Designing a minibinder against a head-tail connector protein

The target is a head-tail connector protein from Bacillota, or possibly one domain of it.

Target sequence: MSQELLNETKEYLRIEVDYTEEDPFLSNLILAAKEYVKNATSVVVDDSNGLHRLAIFILISHWYENREAVSTGSVSKNLEFSLKSILLQIENCYSGDVL

Its site is mostly helical, with hydrophobic side chains bordered by polar ones. A 77-residue minibinder meets it with helices 1 and 3.

Starting design, the first lead: SLMALIIRILRWFERNPKGPTEQDVERAIEMMDERIRQSPESERKEDQIMSSAFQQMLRHMVEQGQKEKAEEEAANN

A model of the two together, with the target as the first chain:
Amino acid sequence: MSQELLNETKEYLRIEVDYTEEDPFLSNLILAAKEYVKNATSVVVDDSNGLHRLAIFILISHWYENREAVSTGSVSKNLEFSLKSILLQIENCYSGDVL
Amino acid sequence: SLMALIIRILRWFERNPKGPTEQDVERAIEMMDERIRQSPESERKEDQIMSSAFQQMLRHMVEQGQKEKAEEEAANN
């Protein structure tokens, strides 16, 4: 697991870097988010792609706040529908044909 | 960073006891637009793509919340 991604996750969740008690849990959330995106889009998460990063950090934040959902890998129905617009853009490679 | 702002807005929306409103979305859009104006030129296009995608998501969250309120009112009457 990339240490940079773990440190970024802690930054966005407002967790102190030296508070390492939850590091295994956060690492699991990162993996779960990547698998969720891959399963939903058939696209492997690229850690440098902005839309991919957007999707996984939304999922990570949601599961961190809603720990019951983590054990099943599910998202709330409200978030699931809202996130689909982003996932569709990832799946379709957001064509970039605006120009 | 724009990502940090996006996640802060998301957590604010999810924690809002009244549910998100269209005014909340407009405020979030203004904050993200100002942040993007400060982004390095090399990152600005990708930041705009992320902002646009997140804005669509926020609007869906508001629409879904409004639908749920209407359904609850109808069911309780």

All structures and outcomes here are computed predictions, and none comes from an experiment.

1. What follows from Ala53→Val and Met57→Gln in helix 3? Ala53 only grazes the target, while Met57 rests against target Ile58, Leu79, Ser82, Leu83 and Ile86. Result: the variant ranks far worse. Val53 meets target Leu51, Ile86 and Gln89, but Gln57 retains only Ser82 and Ile86. A polar amide probably suits this greasy patch poorly, and valine may crowd its neighbours.

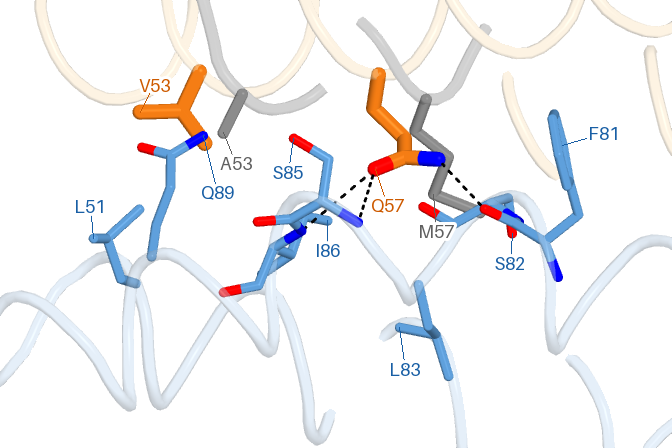
Met57→Gln and Ala53→Val near target Leu51, Ser82 and Ile86, with old side chains gray, new ones orange and target residues blue. Each close-up shows one of several predicted models, with close polar atoms joined by dashes; the text goes by what most predictions agree on, which may be fewer bonds.

2. What about Gln48→Leu with His60→Phe? Both lie in helix 3, where Gln48 has no stable partner and His60 touches target Ser82. Result: predicted binding is essentially unchanged. Leu48 finds no partner either, and Phe60 adds target Ser85, apparently too little to matter.

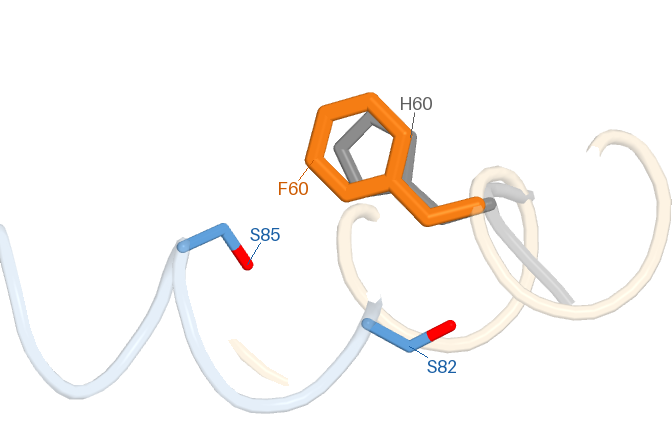
His60→Phe beside target Ser82 and Ser85.

3. How do Met57→Trp and His60→Ser fare? Met57 covers the hydrophobic patch, with His60 nearby on target Ser82. Result: this pair is predicted to weaken binding greatly. Ser60 touches target Phe81 and Ser82, while Trp57 loses Ile58 and Leu83. The rigid double ring may be too large to settle there.

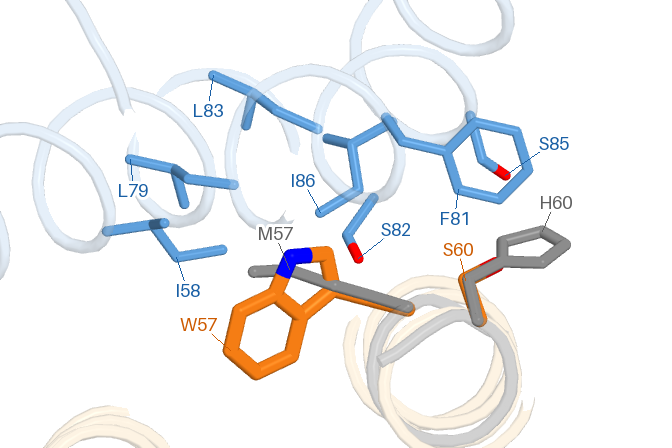
Met57→Trp and His60→Ser with target Ile58, Leu79, Ser82 and Ile86.

4. Where do His60→Trp and Gln64→Phe take us? These helix 3 residues touch target Ser82 and Asn78, respectively. Result: the variant ranks better and becomes the current lead. Trp60 spreads over target Phe81, Ser82, Lys84 and Ser85, and Phe64 over Lys77, Asn78 and Phe81. Covering the target's ring and lysine stems plausibly helps, though neither substitution is tested alone.

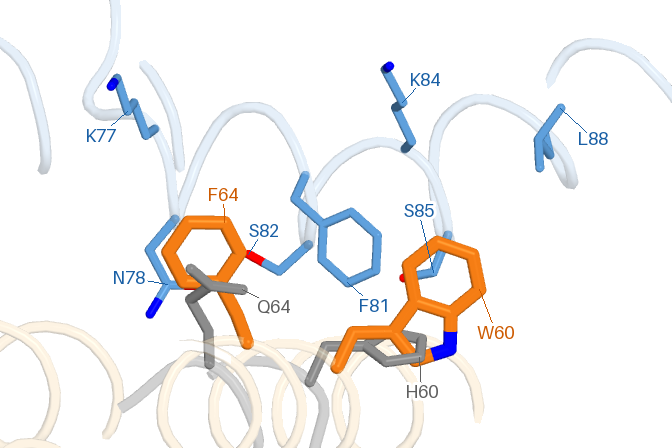
His60→Trp and Gln64→Phe around target Lys77, Phe81 and Lys84.

5. What happens with Met3→Ala and Glu46→Asp? Met3, in helix 1, lies against target Tyr12, Arg53, Leu54 and Phe57; Glu46, in helix 3, hydrogen-bonds to the backbone of target Gly50. Result: the variant is predicted to bind far worse. Neither shorter residue holds a contact, and losing methionine's broad hydrophobic packing is a likely cost.

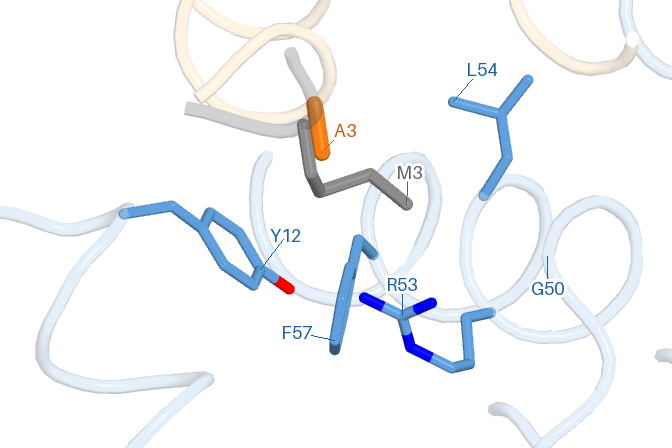
Met3→Ala facing target Tyr12, Arg53, Leu54 and Phe57.

6. And Met3→Glu with Ala4→Phe? Both original residues touch target Tyr12 from helix 1. Result: a large drop in affinity is expected. Phe4 meets target Glu11, Tyr12 and Arg14. Glu3 hydrogen-bonds to target Tyr12 and pairs with Arg53, but abandons Leu54 and Phe57 and approaches the like-charged Glu8. A salt bridge seems a poor replacement for that packing.

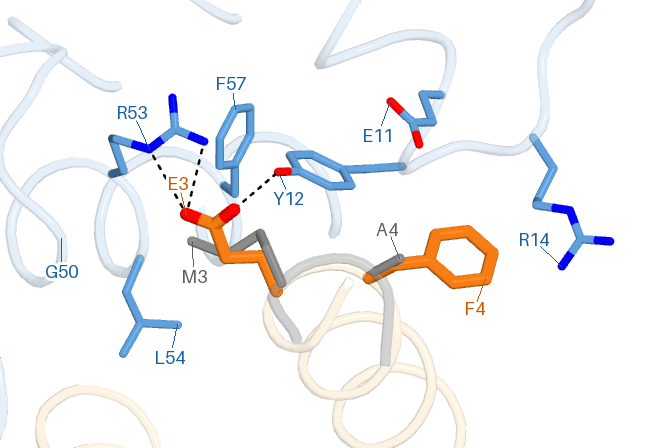
Met3→Glu and Ala4→Phe near target Tyr12, Arg14 and Arg53.

7. What do Phe54→Val and Met61→Tyr do to helix 3? Phe54 contacts target Ile58, and Met61 lies along target Asn78 and Ser82. Result: they are predicted to diminish binding sharply. Val54 touches target Leu54 instead of Ile58, while Tyr61 keeps its neighbours but loses a backbone hydrogen bond to Asn78. Removing the ring at binder position 54 may leave a cavity.

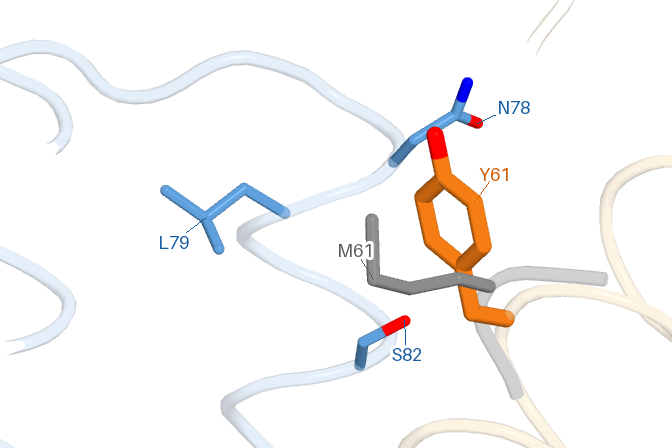
Met61→Tyr beside target Asn78, Leu79 and Ser82.

8. How does the interface respond to Glu14→Asp and Ala53→Leu? Glu14, in helix 1, hydrogen-bonds to target His62; Ala53 sits lightly near target Leu51, Leu54 and Ile86. Result: the variant ranks far worse, and no reliable binding arrangement emerges. Leucine may not fit, or aspartate may fall short, but there are no dependable contacts to decide.

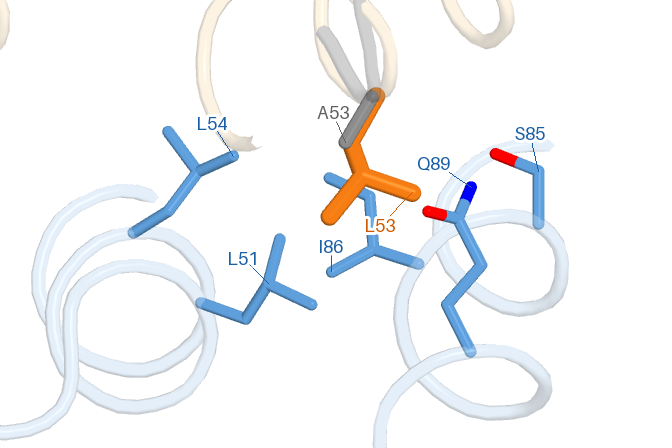
Ala53→Leu superimposed on the lead's pose, near target Leu51, Leu54 and Ile86.

9. What comes of Arg11→Ile and Glu46→Leu? Arg11, in helix 1, forms a salt bridge with target Glu65 and hydrogen-bonds to the Leu13 backbone, as Glu46 does to that of Gly50. Result: the ranking hardly moves. Ile11 leans on target Glu65, and Leu46 just brushes Gly50. These polar bonds appear dispensable, perhaps because water competes for them, which points toward Met3 in variant 5.

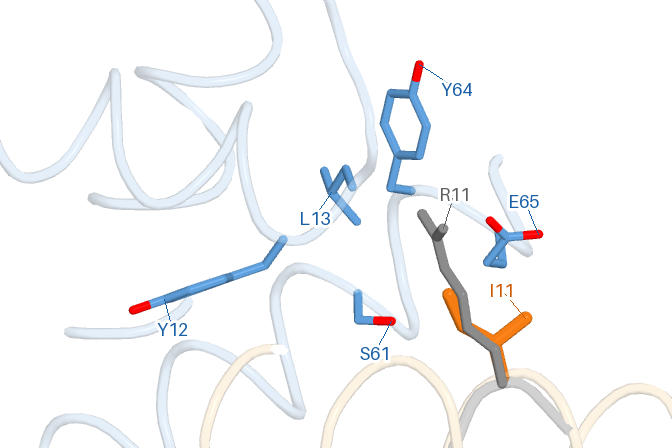
Arg11→Ile near target Leu13 and Glu65.

10. What if we combine Met57→Phe and Trp60→Asn? Met57 contacts target Ile58, Ser82, Leu83 and Ile86, and Trp60 spans target Phe81 to Ser85. Result: the variant is predicted to bind about as well as the current lead. Unlike glutamine or tryptophan, Phe57 keeps the whole patch, including target Leu79. Asn60 hydrogen-bonds to target Ser85 and the Ser82 backbone, possibly offsetting its smaller surface.

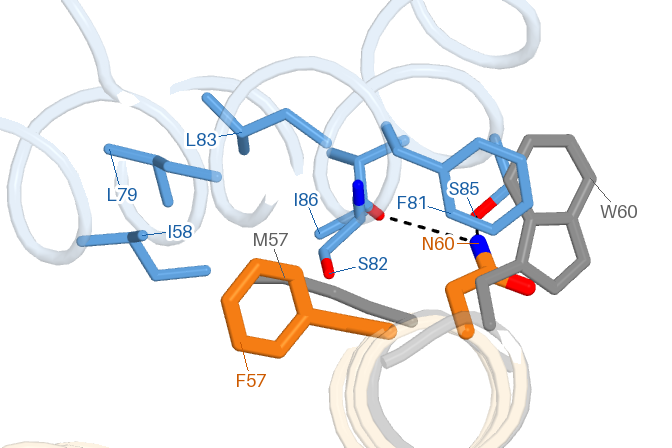
Met57→Phe and Trp60→Asn with target Ile58, Ser82, Ser85 and Ile86.

11. How does helix 1 take Ile7→Val and Arg11→Tyr? Ile7 touches target Tyr12, Phe57, Ile58 and Ser61, and Arg11 pairs with target Glu65. Result: expected affinity stays about level. Val7 retains only target Tyr12, while Tyr11 rests on Glu65. Either the trimming costs little or tyrosine compensates.

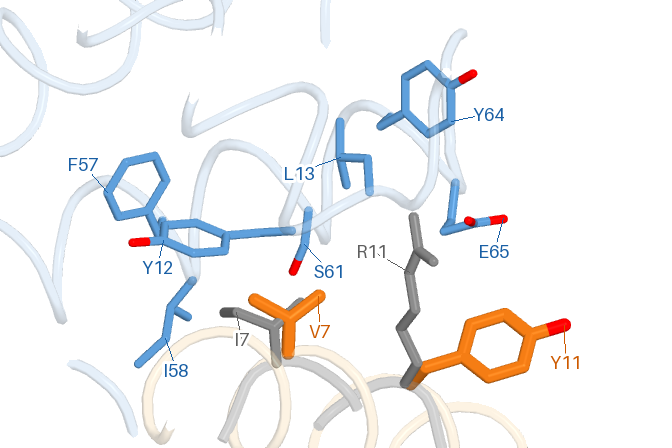
Ile7→Val and Arg11→Tyr near target Tyr12, Phe57 and Glu65.

12. What should we expect from Ile6→Arg and Ala53→Tyr? Ile6, in helix 1, sits against target Leu54, which Ala53 also skims. Result: the variant ranks far worse, with no trustworthy model of the complex. Arginine may bury a charge. Every enlargement of Ala53 so far has also accompanied a steep fall, suggesting limited room.

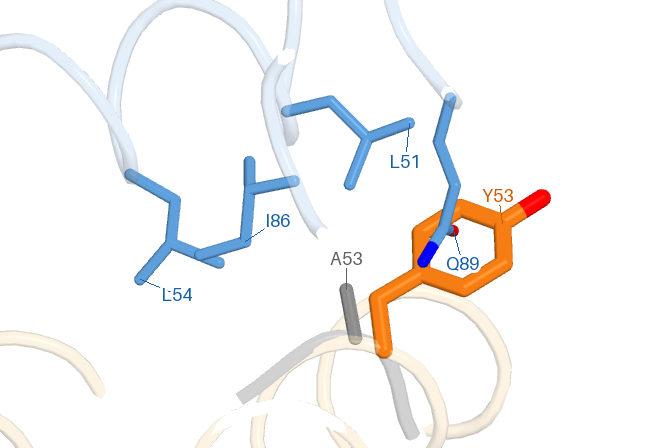
Ala53→Tyr superimposed on the lead's pose, near target Leu54, Ile86 and Gln89.

13. What is the effect of Ile7→Met and Phe64→Glu? Ile7 nestles among target Tyr12, Phe57, Ile58 and Ser61; Phe64 covers target Lys77, Asn78 and Phe81. Result: the pair is predicted to weaken binding. Met7 keeps only target Tyr12 and Phe57, and Glu64 scarcely reaches Asn78, forming no salt bridge with Lys77. Lost ring packing is a plausible cause.

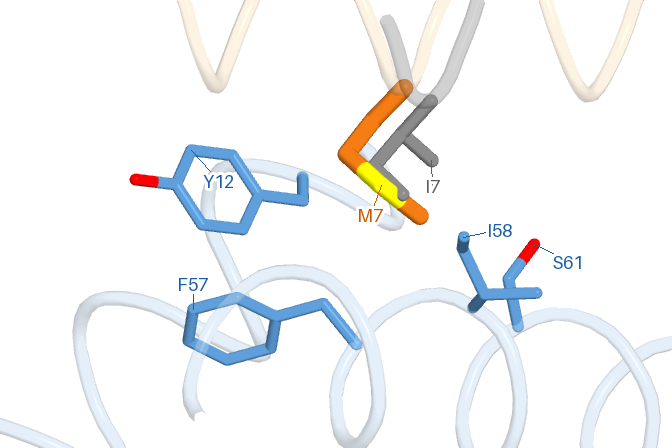
Ile7→Met among target Tyr12, Phe57, Ile58 and Ser61.

14. And Ile6→Val with Phe64→Gln? Ile6 contacts target Leu54, while Phe64 lies by target Lys77, Asn78 and Phe81. Result: this variant is predicted to bind worse. Val6 almost loses target Leu54, and Gln64 holds only Phe81. Together with variants 4 and 13, this suggests that the ring at position 64 matters, although valine may share the cost.

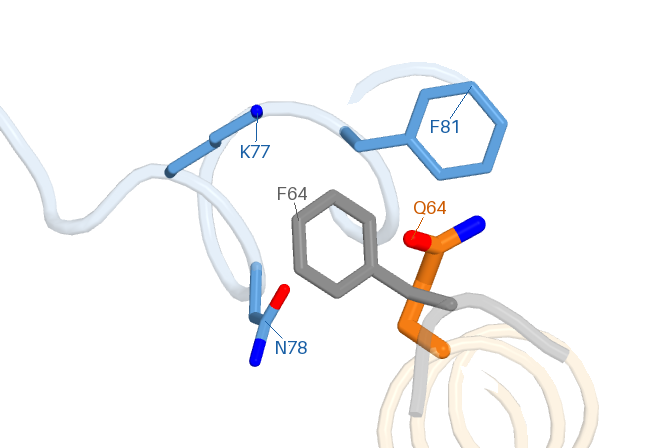
Phe64→Gln beside target Lys77, Asn78 and Phe81.

15. Where do Ile7→Thr and Arg15→Asn leave helix 1? Ile7 meets the target's Tyr12 and Phe57 rings, and Arg15 forms a salt bridge with target Glu65. Result: the substitutions are expected to reduce affinity. Asn15 has no lasting partner, while Thr7 touches target Ser61 and hydrogen-bonds to the Tyr12 backbone. Variant 11 lost the same bridge without penalty, so threonine's polarity is the likelier cause.

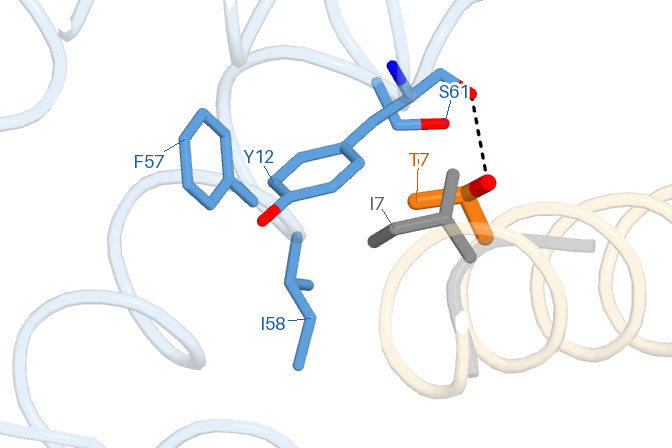
Ile7→Thr near target Tyr12, Phe57 and Ser61.

16. What about Ile7→Val with Phe54→His? Both original residues contact target Ile58, from helices 1 and 3 respectively. Result: the variant ranks far worse and cannot be placed on the target with confidence. Val7 was tolerated in variant 11, so suspicion falls on the polar histidine in a hydrophobic setting.

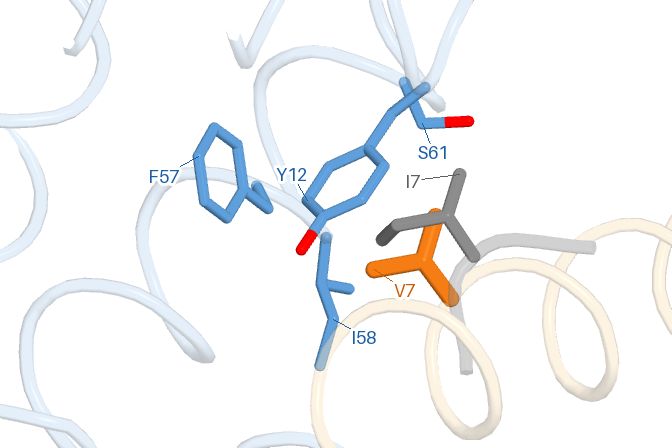
Ile7→Val with target Tyr12, Phe57, Ile58 and Ser61.

17. How do Leu10→Tyr and Gly19→Glu fare? Leu10, in helix 1, touches target Ile58; Gly19 lies in a loop without a regular partner. Result: the pair is predicted to strengthen binding and becomes the current lead. Tyr10 keeps target Ile58 and adds Ser61, His62 and Leu79, while binder Glu14 gains a hydrogen bond to target Asn66. Glu19 makes no lasting contact, so the ring's wider reach is the likelier explanation, though it is not isolated.

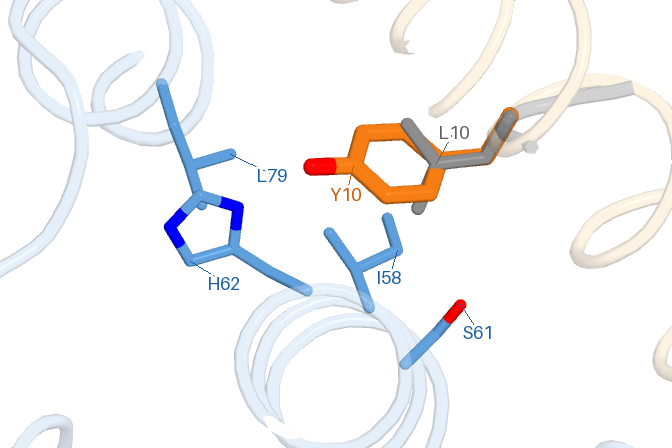
Leu10→Tyr with target Ile58, Ser61, His62 and Leu79.

Variant 17 is the best overall, carrying Leu10→Tyr, Gly19→Glu, His60→Trp and Gln64→Phe. It ranks far better than the starting design, and its interface is predicted with confidence.

Final design: SLMALIIRIYRWFERNPKEPTEQDVERAIEMMDERIRQSPESERKEDQIMSSAFQQMLRWMVEFGQKEKAEEEAANN

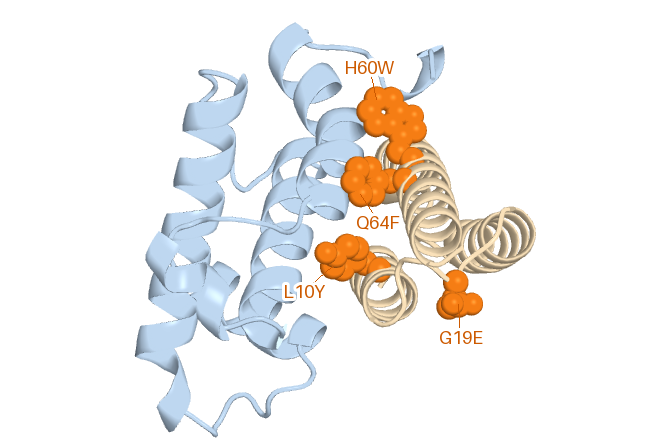
The final complex, with the target pale blue, the binder pale orange and side chains that differ from the start as orange spheres.

What does this target want? Because substitutions came in pairs, each preference is an inference. In helix 1, the predictions favor Met3, Ile6 and isoleucine or valine at position 7, facing target Tyr12, Leu54 and Phe57, with Tyr10 reaching target Ile58 and His62. In helix 3, they favor a small residue at 53, Phe54, and methionine or phenylalanine at 57, over the patch formed by target Ile58, Leu83 and Ile86. Phe64 and Trp60 suit the surface around target Phe81, although Asn60 is tolerated alongside Phe57.

The polar bonds of binder positions 11, 15 and 46 appear optional. The predictions argue against enlarging Ala53, shrinking Met3 or Phe54, placing tryptophan at 57, and putting polar or charged side chains at binder positions 3, 6, 7, 54, 57 or 64.